Q: The target is a phage-related protein from Persephonella, possibly just one domain of it: MAEILVLTDDKVYRLYILDSVVKDIDKLKDKRSIKSIKIGIGRLAERIPNKPEQWESIKGCENLFELKIKPYRLACYVKGMDILILHIWRVQKNMSKQKRVDIEKACRIAKEVKDEFEKLVRGI

The starting minibinder is: MEEEMVRAVEAARSLASTRRLVRRGLEQAMAALAAGEISRRQFERIEWRLPDALDEAKLHLPENDPNQ

Predicted structure:
């Protein structure tokens, strides 16, 4: 099981991330993409985006949202002021099957980590 | 509720204080929405205005209070 890491707790939202997502980001070869992802995560700590081209709920998965940092998506599980980043994937045009696979994976991961995350949030 | 929250955020003297007030205001708004004390539209205005005030504060406030 992936480990939940605390990213930041001194901004507006408290952010957490799975160590598997950190590893996935580190494997990206494009420095511009890594920088864009880090900037987008940093902005999320200050506010939830209010436009669907930036932030959208994932239907069928409770409390799960997409943070959109083109061409990447980050699945975020939201509980009040606490946000867990639990999956990252790259979106390609005309790849709707792949998008569904990643959404289903994010939902599965969310179910697997929900109890541990909510226990961690209560301890804070 | 909305105007008082915005005024409090705008009166903060550092970014650290501004963030704490924004977080507290959002927590209060979430609780009020869940209790039926404010409408979804009222909550959405708060969710827009408080982070906007923080963005504005970033243009001119120091990170920490001057005497801390």
């Amino acid at each position: 099981m992936a480990e939940i890491l605390v990213l930041t707790d001194d901004k507006v939202y408290r952010l957490y991330i799975l160590d598997s997502v950190v590893k996935d980001i580190d494997k990206l070869k494009d420095k511009r993409s890594i920088k864009s992802i880090k900037i987008g995560i940093g902005r999320l700590a200050e506010r939830i985006p209010n436009k669907p081209e930036q932030w959208e709920s994932i239907k069928g998965c409770e409390n799960l949202f997409e943070l959109k940092i083109k061409p990447y998506r980050l699945a975020c599980y939201v509980k009040g002021m606490d946000i867990l980043i639990l999956h990252i994937w790259r979106v390609q045009k005309n790849m709707s099957k792949q998008k569904r696979v990643d959404i289903e994976k994010a939902c599965r991961i969310a179910k697997e980590v929900k109890d541990e995350f909510e226990k961690l949030v209560r301890g804070i | 509720m909305e105007e008082e929250m915005v005024r409090a955020v705008e009166a903060a003297r550092s970014l650290a204080s501004t963030r704490r007030l924004v977080r507290r205001g959002l927590e209060q708004a979430m609780a009020a929405l869940a209790a039926g004390e404010i409408s979804r539209r009222q909550f959405e205005r708060i969710e827009w205005r408080l982070p906007d005030a923080l963005d504005e504060a970033k243009l001119h406030l120091p990170e920490n209070d001057p005497n801390q």

A: All structures and binding effects described here are computed predictions, and none has been measured.

Q: What happens when the binder takes glutamate 27 to alanine, alanine 34 to glutamate, proline 51 to tyrosine and lysine 58 to phenylalanine? Glu27 rests on target Met81, Pro51 lies against target Arg47, Lys58 grazes target Glu46, and Ala34 has no lasting contact.

A: Predicted affinity rises, and this becomes the working design. Tyr51 keeps the Arg47 contact and hydrogen-bonds to the target's Tyr13 and Ile48 backbone, while Phe58 packs against Glu46. Ala27 only brushes Met81, binder Asp52 loses its salt bridge to Arg47, and binder Leu54 eases off Glu46. The aromatic contacts may help, as may removing a proline from a helix, but no substitution is isolated.

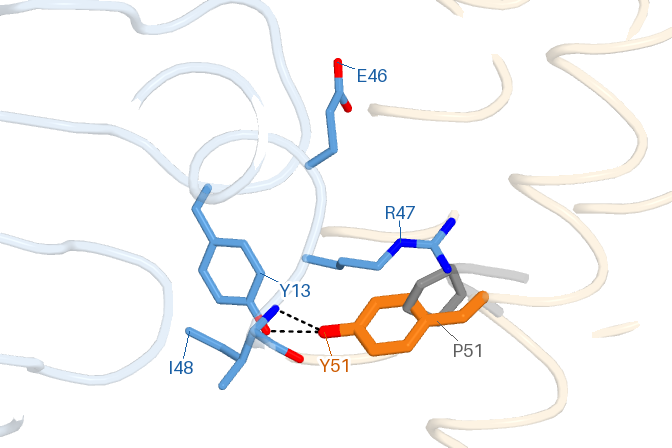
Proline 51 to tyrosine beside target Tyr13, Glu46, Arg47 and Ile48, with the old side chain gray, the new one orange and target residues blue. Dashes in these pictures mark polar contacts in a single prediction; the discussion ignores those that don't recur across predictions.

Q: The next step is arginine 23 to glutamate, methionine 30 to arginine, tyrosine 51 to arginine and leucine 61 to lysine. Arg23 hydrogen-bonds to the target backbone at Lys11 and Val12, Met30 covers target Gly80 and Met81, Tyr51 lies on target Arg47, and Leu61 is off the interface.

A: Predicted affinity falls sharply, with no reliable placement of the binder. Glutamate cannot donate those hydrogen bonds, and Arg51 would face another positive charge, so either could contribute.

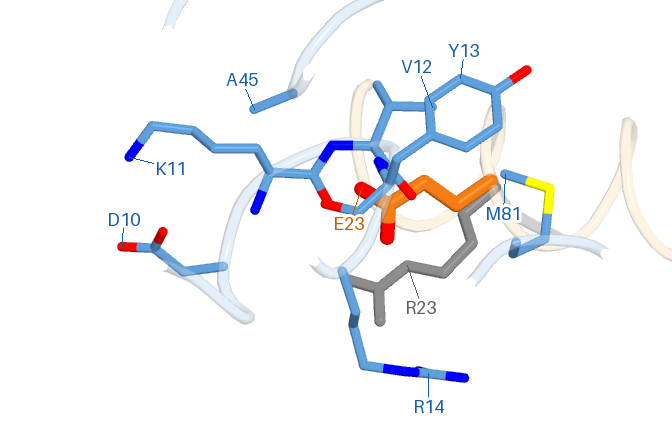
Arginine 23 to glutamate, overlaid on the earlier pose near target Lys11, Val12, Arg14 and Met81.

Q: What about leucine 26 to glutamine, leucine 54 to tyrosine, aspartate 55 to asparagine and phenylalanine 58 to asparagine? Leu26 contacts target Tyr13 and Met81, Leu54 skims target Val12, Glu46 and Arg47, Asp55 forms a salt bridge with Arg47, and Phe58 covers Glu46.

A: This scores far below the working design, and its pose is uncertain. Making nonpolar contacts polar while neutralizing a salt bridge probably removes too much support.

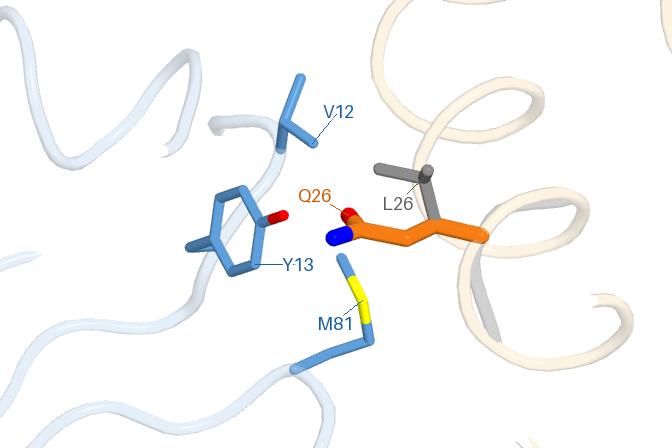
Leucine 26 to glutamine, overlaid on the earlier pose near target Val12, Tyr13 and Met81.

Q: Now take alanine 27 to arginine, tyrosine 51 to glutamate, aspartate 55 to tyrosine and phenylalanine 58 to tyrosine. Ala27 brushes target Met81, Tyr51 and Asp55 engage target Arg47, and Phe58 meets target Glu46.

A: The modelled interface deteriorates badly, leaving no dependable pose. An acid at binder position 51 apparently cannot replace the one at 55, though the other substitutions cloud that reading.

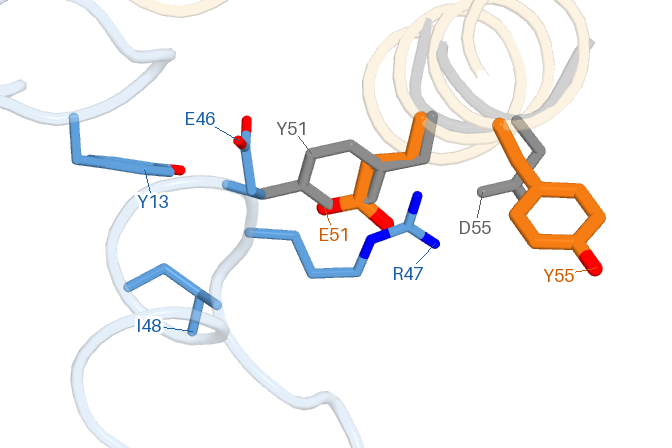
Tyrosine 51 to glutamate and aspartate 55 to tyrosine, overlaid on the earlier pose near target Tyr13 and Arg47.

Q: How do arginine 19 to valine, aspartate 55 to phenylalanine and asparagine 64 to alanine fare? Arg19 lies along target Lys11 and Val12 and pairs with target Glu46, Asp55 pairs with target Arg47, and Asn64 sits in a loop without steady contact.

A: Predicted affinity is much lower, and no clear binding arrangement emerges. Nonpolar side chains cannot form these salt bridges, which is the likely cost.

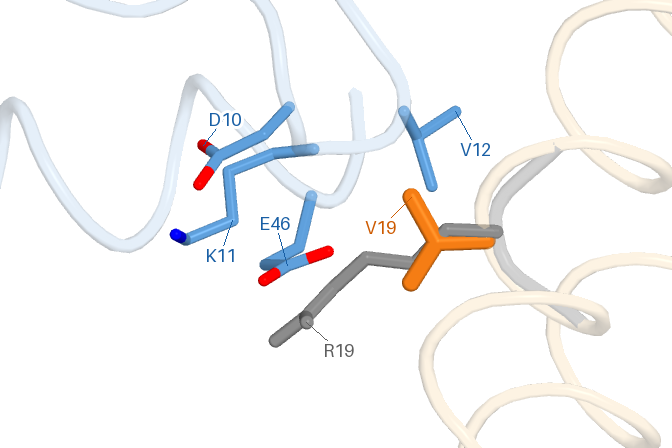
Arginine 19 to valine, overlaid on the earlier pose near target Lys11, Val12 and Glu46.

Q: And arginine 19 to methionine, alanine 27 to valine and phenylalanine 58 to arginine? Arg19 and Phe58 both contact target Glu46, and Ala27 borders target Met81.

A: The step is predicted to weaken binding greatly, and the pose is unresolved. Methionine offers length without charge, and an arginine at 58 does not seem to take over the pairing with Glu46.

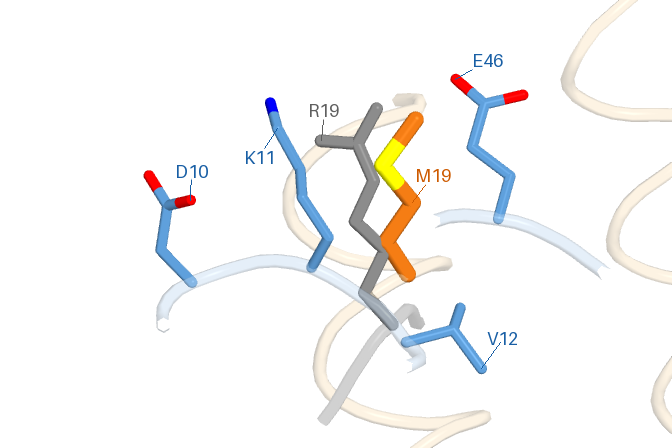
Arginine 19 to methionine near target Asp10, Lys11, Val12 and Glu46.

Q: Consider arginine 19 to lysine, arginine 23 to glutamate and tyrosine 51 to glutamine. The arginines lie against target Val12, and Tyr51 hydrogen-bonds to target Tyr13.

A: Predicted affinity drops steeply, without a trustworthy pose. Lys19 keeps its charge, but Glu23 again cannot donate to the target backbone. That is a plausible cause, though not a separated one.

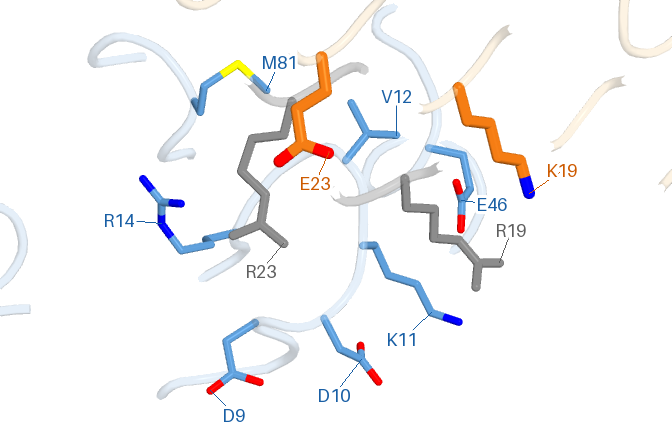
Arginine 23 to glutamate and arginine 19 to lysine near target Lys11, Val12, Arg14 and Glu46.

Q: What follows from glycine 25 to phenylalanine, glutamine 28 to glutamate and glutamate 47 to glutamine? The first two lie in the binder's second helix and the other in its third, none steadily touching the target.

A: The modelled interface improves, so all three are carried forward. Binder Gln47 lightly touches target Tyr13 and Ile48, and binder Tyr51 now packs against Tyr13. Phe25 and Glu28 stay off the interface. Replacing a flexible glycine might steady the helix, but the contacts explain little.

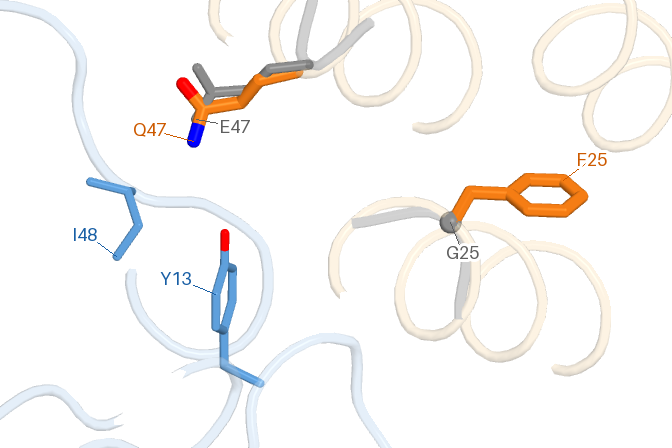
Glutamate 47 to glutamine and glycine 25 to phenylalanine, with target Tyr13 and Ile48.

Q: Next come leucine 26 to tyrosine, alanine 27 to glutamine and tyrosine 51 to glycine. Leu26 sits on target Tyr13 and Met81, Ala27 grazes Met81, and Tyr51 engages target Tyr13, Arg47 and Ile48.

A: The variant scores far below the working design. Tyr26 adds contact with target Val12 and Gln27 packs on Met81, while Gly51 hardly reaches Arg47. Binder Gln47 hydrogen-bonds to Tyr13 and binder Asp52 pairs with Arg47, but binder Arg23 stops packing on Val12. The larger side chains may be crowding it aside.

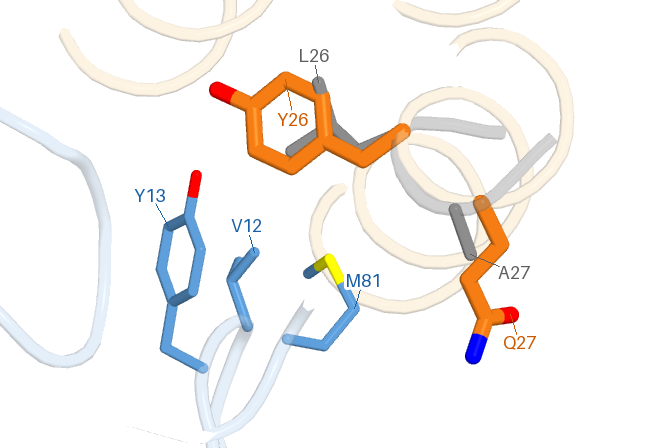
Leucine 26 to tyrosine and alanine 27 to glutamine beside target Val12, Tyr13 and Met81.

Q: What of arginine 23 to asparagine, leucine 26 to methionine and aspartate 55 to arginine? Arg23 hydrogen-bonds to the target's Lys11 backbone, Leu26 contacts target Tyr13 and Met81, and Asp55 pairs with target Arg47.

A: Predicted affinity is far lower, and the binder has no convincing position. Asparagine is probably too short to stand in for Arg23, and Arg55 would turn attraction into repulsion.

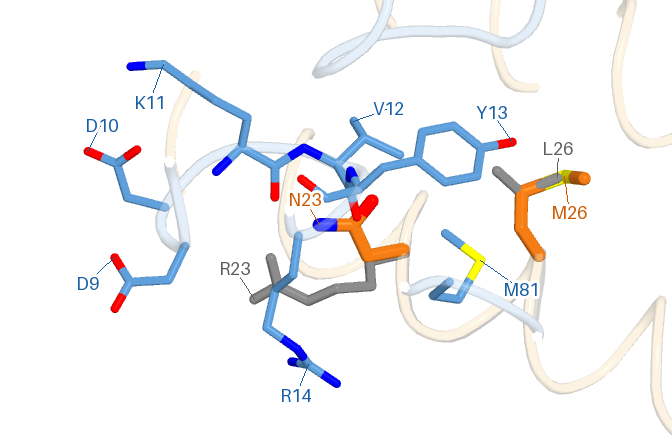
Arginine 23 to asparagine and leucine 26 to methionine, overlaid on the earlier pose near target Lys11, Val12 and Met81.

Q: Suppose the binder takes arginine 13 to glutamate, alanine 31 to arginine and proline 66 to glycine. Ala31 is in the second helix and the others are in loops, all without lasting target contact.

A: Predicted affinity is about unchanged, so the working design stays. The new residues remain off the interface, which probably explains the tolerance, although binder Arg23 gains a hydrogen bond to the target's Met81 backbone.

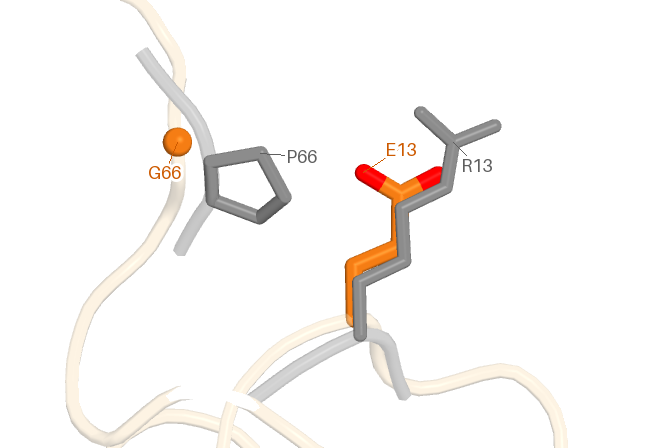
Arginine 13 to glutamate and proline 66 to glycine, with no target residue near enough to draw.

Q: How about threonine 18 to valine, glutamate 44 to aspartate, tryptophan 48 to glutamine and tyrosine 51 to glycine? Thr18 and Glu44 have no steady contact, Trp48 skims target Asn50, and Tyr51 engages target Tyr13, Arg47 and Ile48.

A: This scores about level with the working design and is not kept. Gly51 gives up the tyrosine's hydrogen bonds, but binder Gln48 packs on Asn50, binder Gln47 packs on Ile48, and binder Asp52 pairs with Arg47. These may compensate. Tyr51 is therefore dispensable here, which points toward positions 26 and 27 in the earlier step containing Gly51.

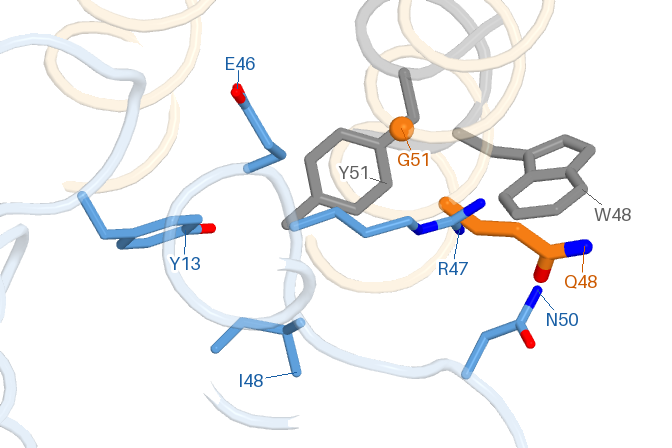
Tyrosine 51 to glycine and tryptophan 48 to glutamine near target Tyr13, Arg47, Ile48 and Asn50.

Q: Take arginine 23 to lysine, alanine 27 to isoleucine, glutamine 47 to histidine and phenylalanine 58 to leucine. Arg23 contacts target Lys11, Val12 and Met81, Ala27 borders Met81, Gln47 brushes target Tyr13 and Ile48, and Phe58 covers target Glu46.

A: Predicted affinity falls a long way, and the pose is in doubt. Lysine keeps the charge but lacks arginine's broad hydrogen-bonding group. That may matter, as may extra bulk at 27 or the missing ring at 58.

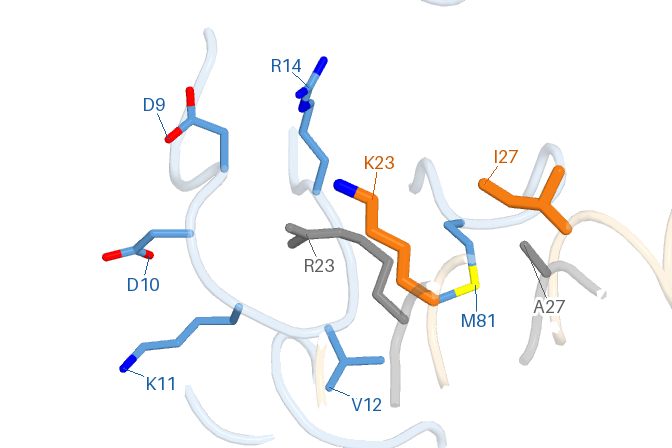
Arginine 23 to lysine and alanine 27 to isoleucine near target Lys11, Val12 and Met81.

Q: What happens with arginine 23 to glutamate, methionine 30 to arginine, tyrosine 51 to arginine and aspartate 55 to phenylalanine? Arg23 and Met30 contact target Met81, while Tyr51 and Asp55 contact target Arg47.

A: Binding is predicted to weaken severely, with no settled pose. Arg47 would lose an acidic partner and gain a positive neighbour, though the first three substitutions already shared in a similar fall with Asp55 intact.

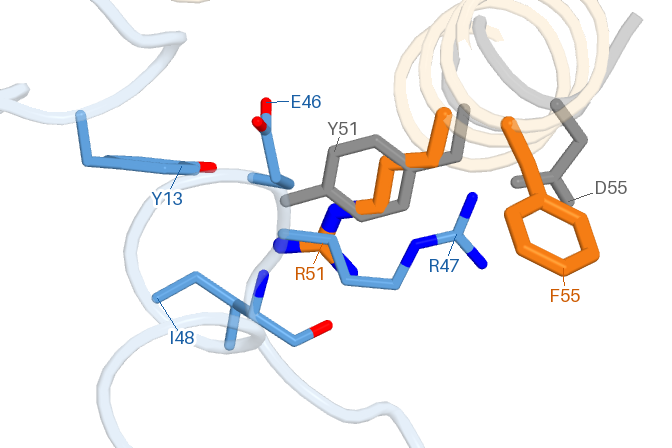
Tyrosine 51 to arginine and aspartate 55 to phenylalanine, overlaid on the earlier pose near target Tyr13 and Arg47.

Q: And arginine 19 to glutamine, methionine 30 to valine, tryptophan 48 to serine and phenylalanine 58 to valine? Arg19 and Phe58 meet target Glu46, Met30 covers target Gly80 and Met81, and Trp48 grazes target Asn50.

A: The modelled interface deteriorates markedly. Gln19 still touches target Val12, but offers Glu46 a hydrogen bond in place of a salt bridge. Val30, Ser48 and Val58 make no steady contact, probably because they are too short.

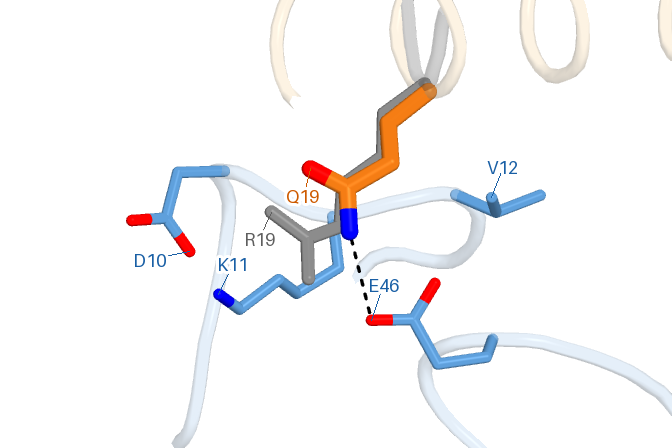
Arginine 19 to glutamine near target Lys11, Val12 and Glu46.

Q: Consider leucine 26 to phenylalanine, alanine 27 to arginine, methionine 30 to phenylalanine and phenylalanine 58 to tyrosine. The first three surround target Met81, and Phe58 rests on target Glu46.

A: It scores far below the working design and lacks a credible pose. Bulky side chains may overfill the space around Met81, so nonpolar character alone seems insufficient.

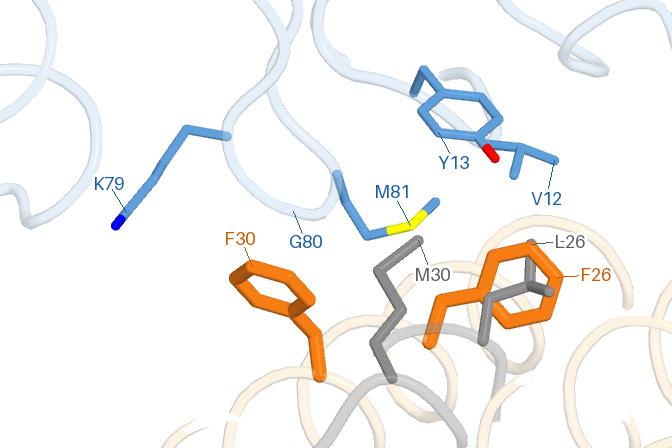
Leucine 26 to phenylalanine and methionine 30 to phenylalanine near target Tyr13, Gly80 and Met81.

Q: What about valine 9 to alanine, serine 17 to glutamate and arginine 40 to glutamate? Each lies in a different binder helix, without steady target contact.

A: Predicted affinity is higher, and this becomes the working design. The new residues also stay off the interface. Binder Leu54 now packs against target Val12, while binder Arg19 loses packing on target Glu46 but keeps the salt bridge. Helix stability or overall charge might be responsible; the contacts give no clear reason.

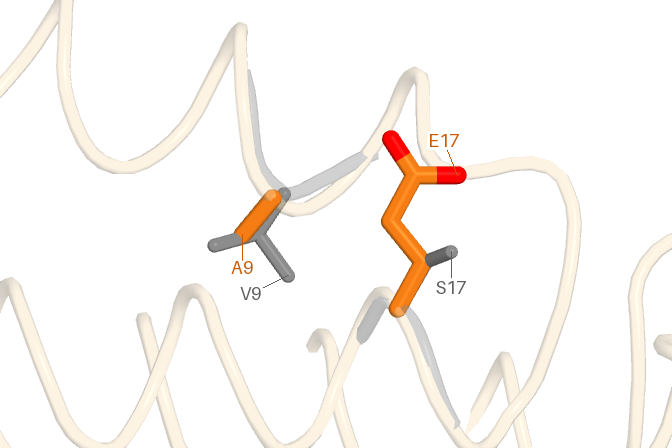
Valine 9 to alanine and serine 17 to glutamate, with no target residue near enough to draw.

Q: How do valine 22 to tyrosine, arginine 23 to aspartate and aspartate 55 to tyrosine fare? Val22 and Arg23 press against target Val12, and Asp55 pairs with target Arg47.

A: Predicted affinity plunges, and the binder cannot be placed reliably. Tyr22 may crowd Val12, while the other substitutions remove the groups needed for backbone hydrogen bonding and the salt bridge.

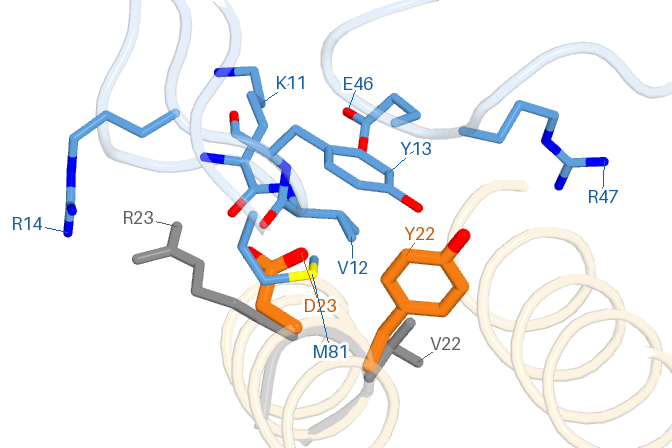
Arginine 23 to aspartate and valine 22 to tyrosine, overlaid on the earlier pose near target Lys11, Val12 and Met81.

Q: And arginine 19 to tryptophan, tyrosine 51 to lysine and aspartate 55 to glutamine? Arg19 pairs with target Glu46, and Tyr51 and Asp55 engage target Arg47.

A: Predicted affinity is much lower, with no well-defined pose. Neither salt bridge could survive, and Lys51 would put a positive charge near Arg47, all plausible penalties.

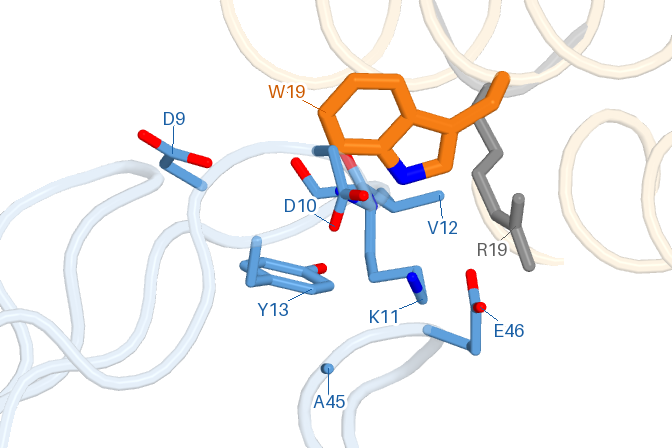
Arginine 19 to tryptophan, overlaid on the earlier pose near target Lys11, Val12 and Glu46.

Q: Which design comes out best overall?

A: The one that adds Ala9, Glu17 and Glu40 to the substitutions kept earlier: Ala27, Glu34, Tyr51 and Phe58, then Phe25, Glu28 and Gln47. It scores far above the start and has a confidently predicted interface.

Its sequence is: MEEEMVRAAEAARSLAETRRLVRRFLAEAMAALEAGEISERQFERIQWRLYDALDEAFLHLPENDPNQ

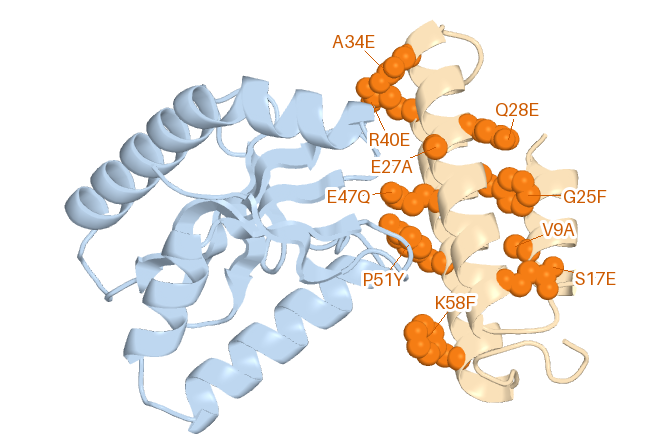
The final complex, with the target pale blue, the binder pale orange and side chains that differ from the start as orange spheres.

Q: What does this target want from a binder?

A: The predictions favor complementary charges, with binder Arg19 facing target Glu46 and binder Asp55 facing target Arg47. They also favor arginine at binder position 23, hydrogen-bonding to the target backbone at Lys11 and Val12 despite the positive Arg14 nearby.

Moderately sized nonpolar side chains suit the packing: binder Val22 and Leu54 against target Val12, and binder Leu26 and Met30 against target Met81, with a small Ala27 alongside. Binder Phe58 covers target Glu46. Binder Tyr51 engages target Tyr13, Arg47 and Ile48, although glycine is tolerated there when neighbours add contacts.

Because substitutions come in groups, these preferences are inferences. The predictions argue against breaking the salt bridges, replacing binder Arg23, crowding target Met81, shortening binder residues 30 and 58, or placing positive charge beside target Arg47.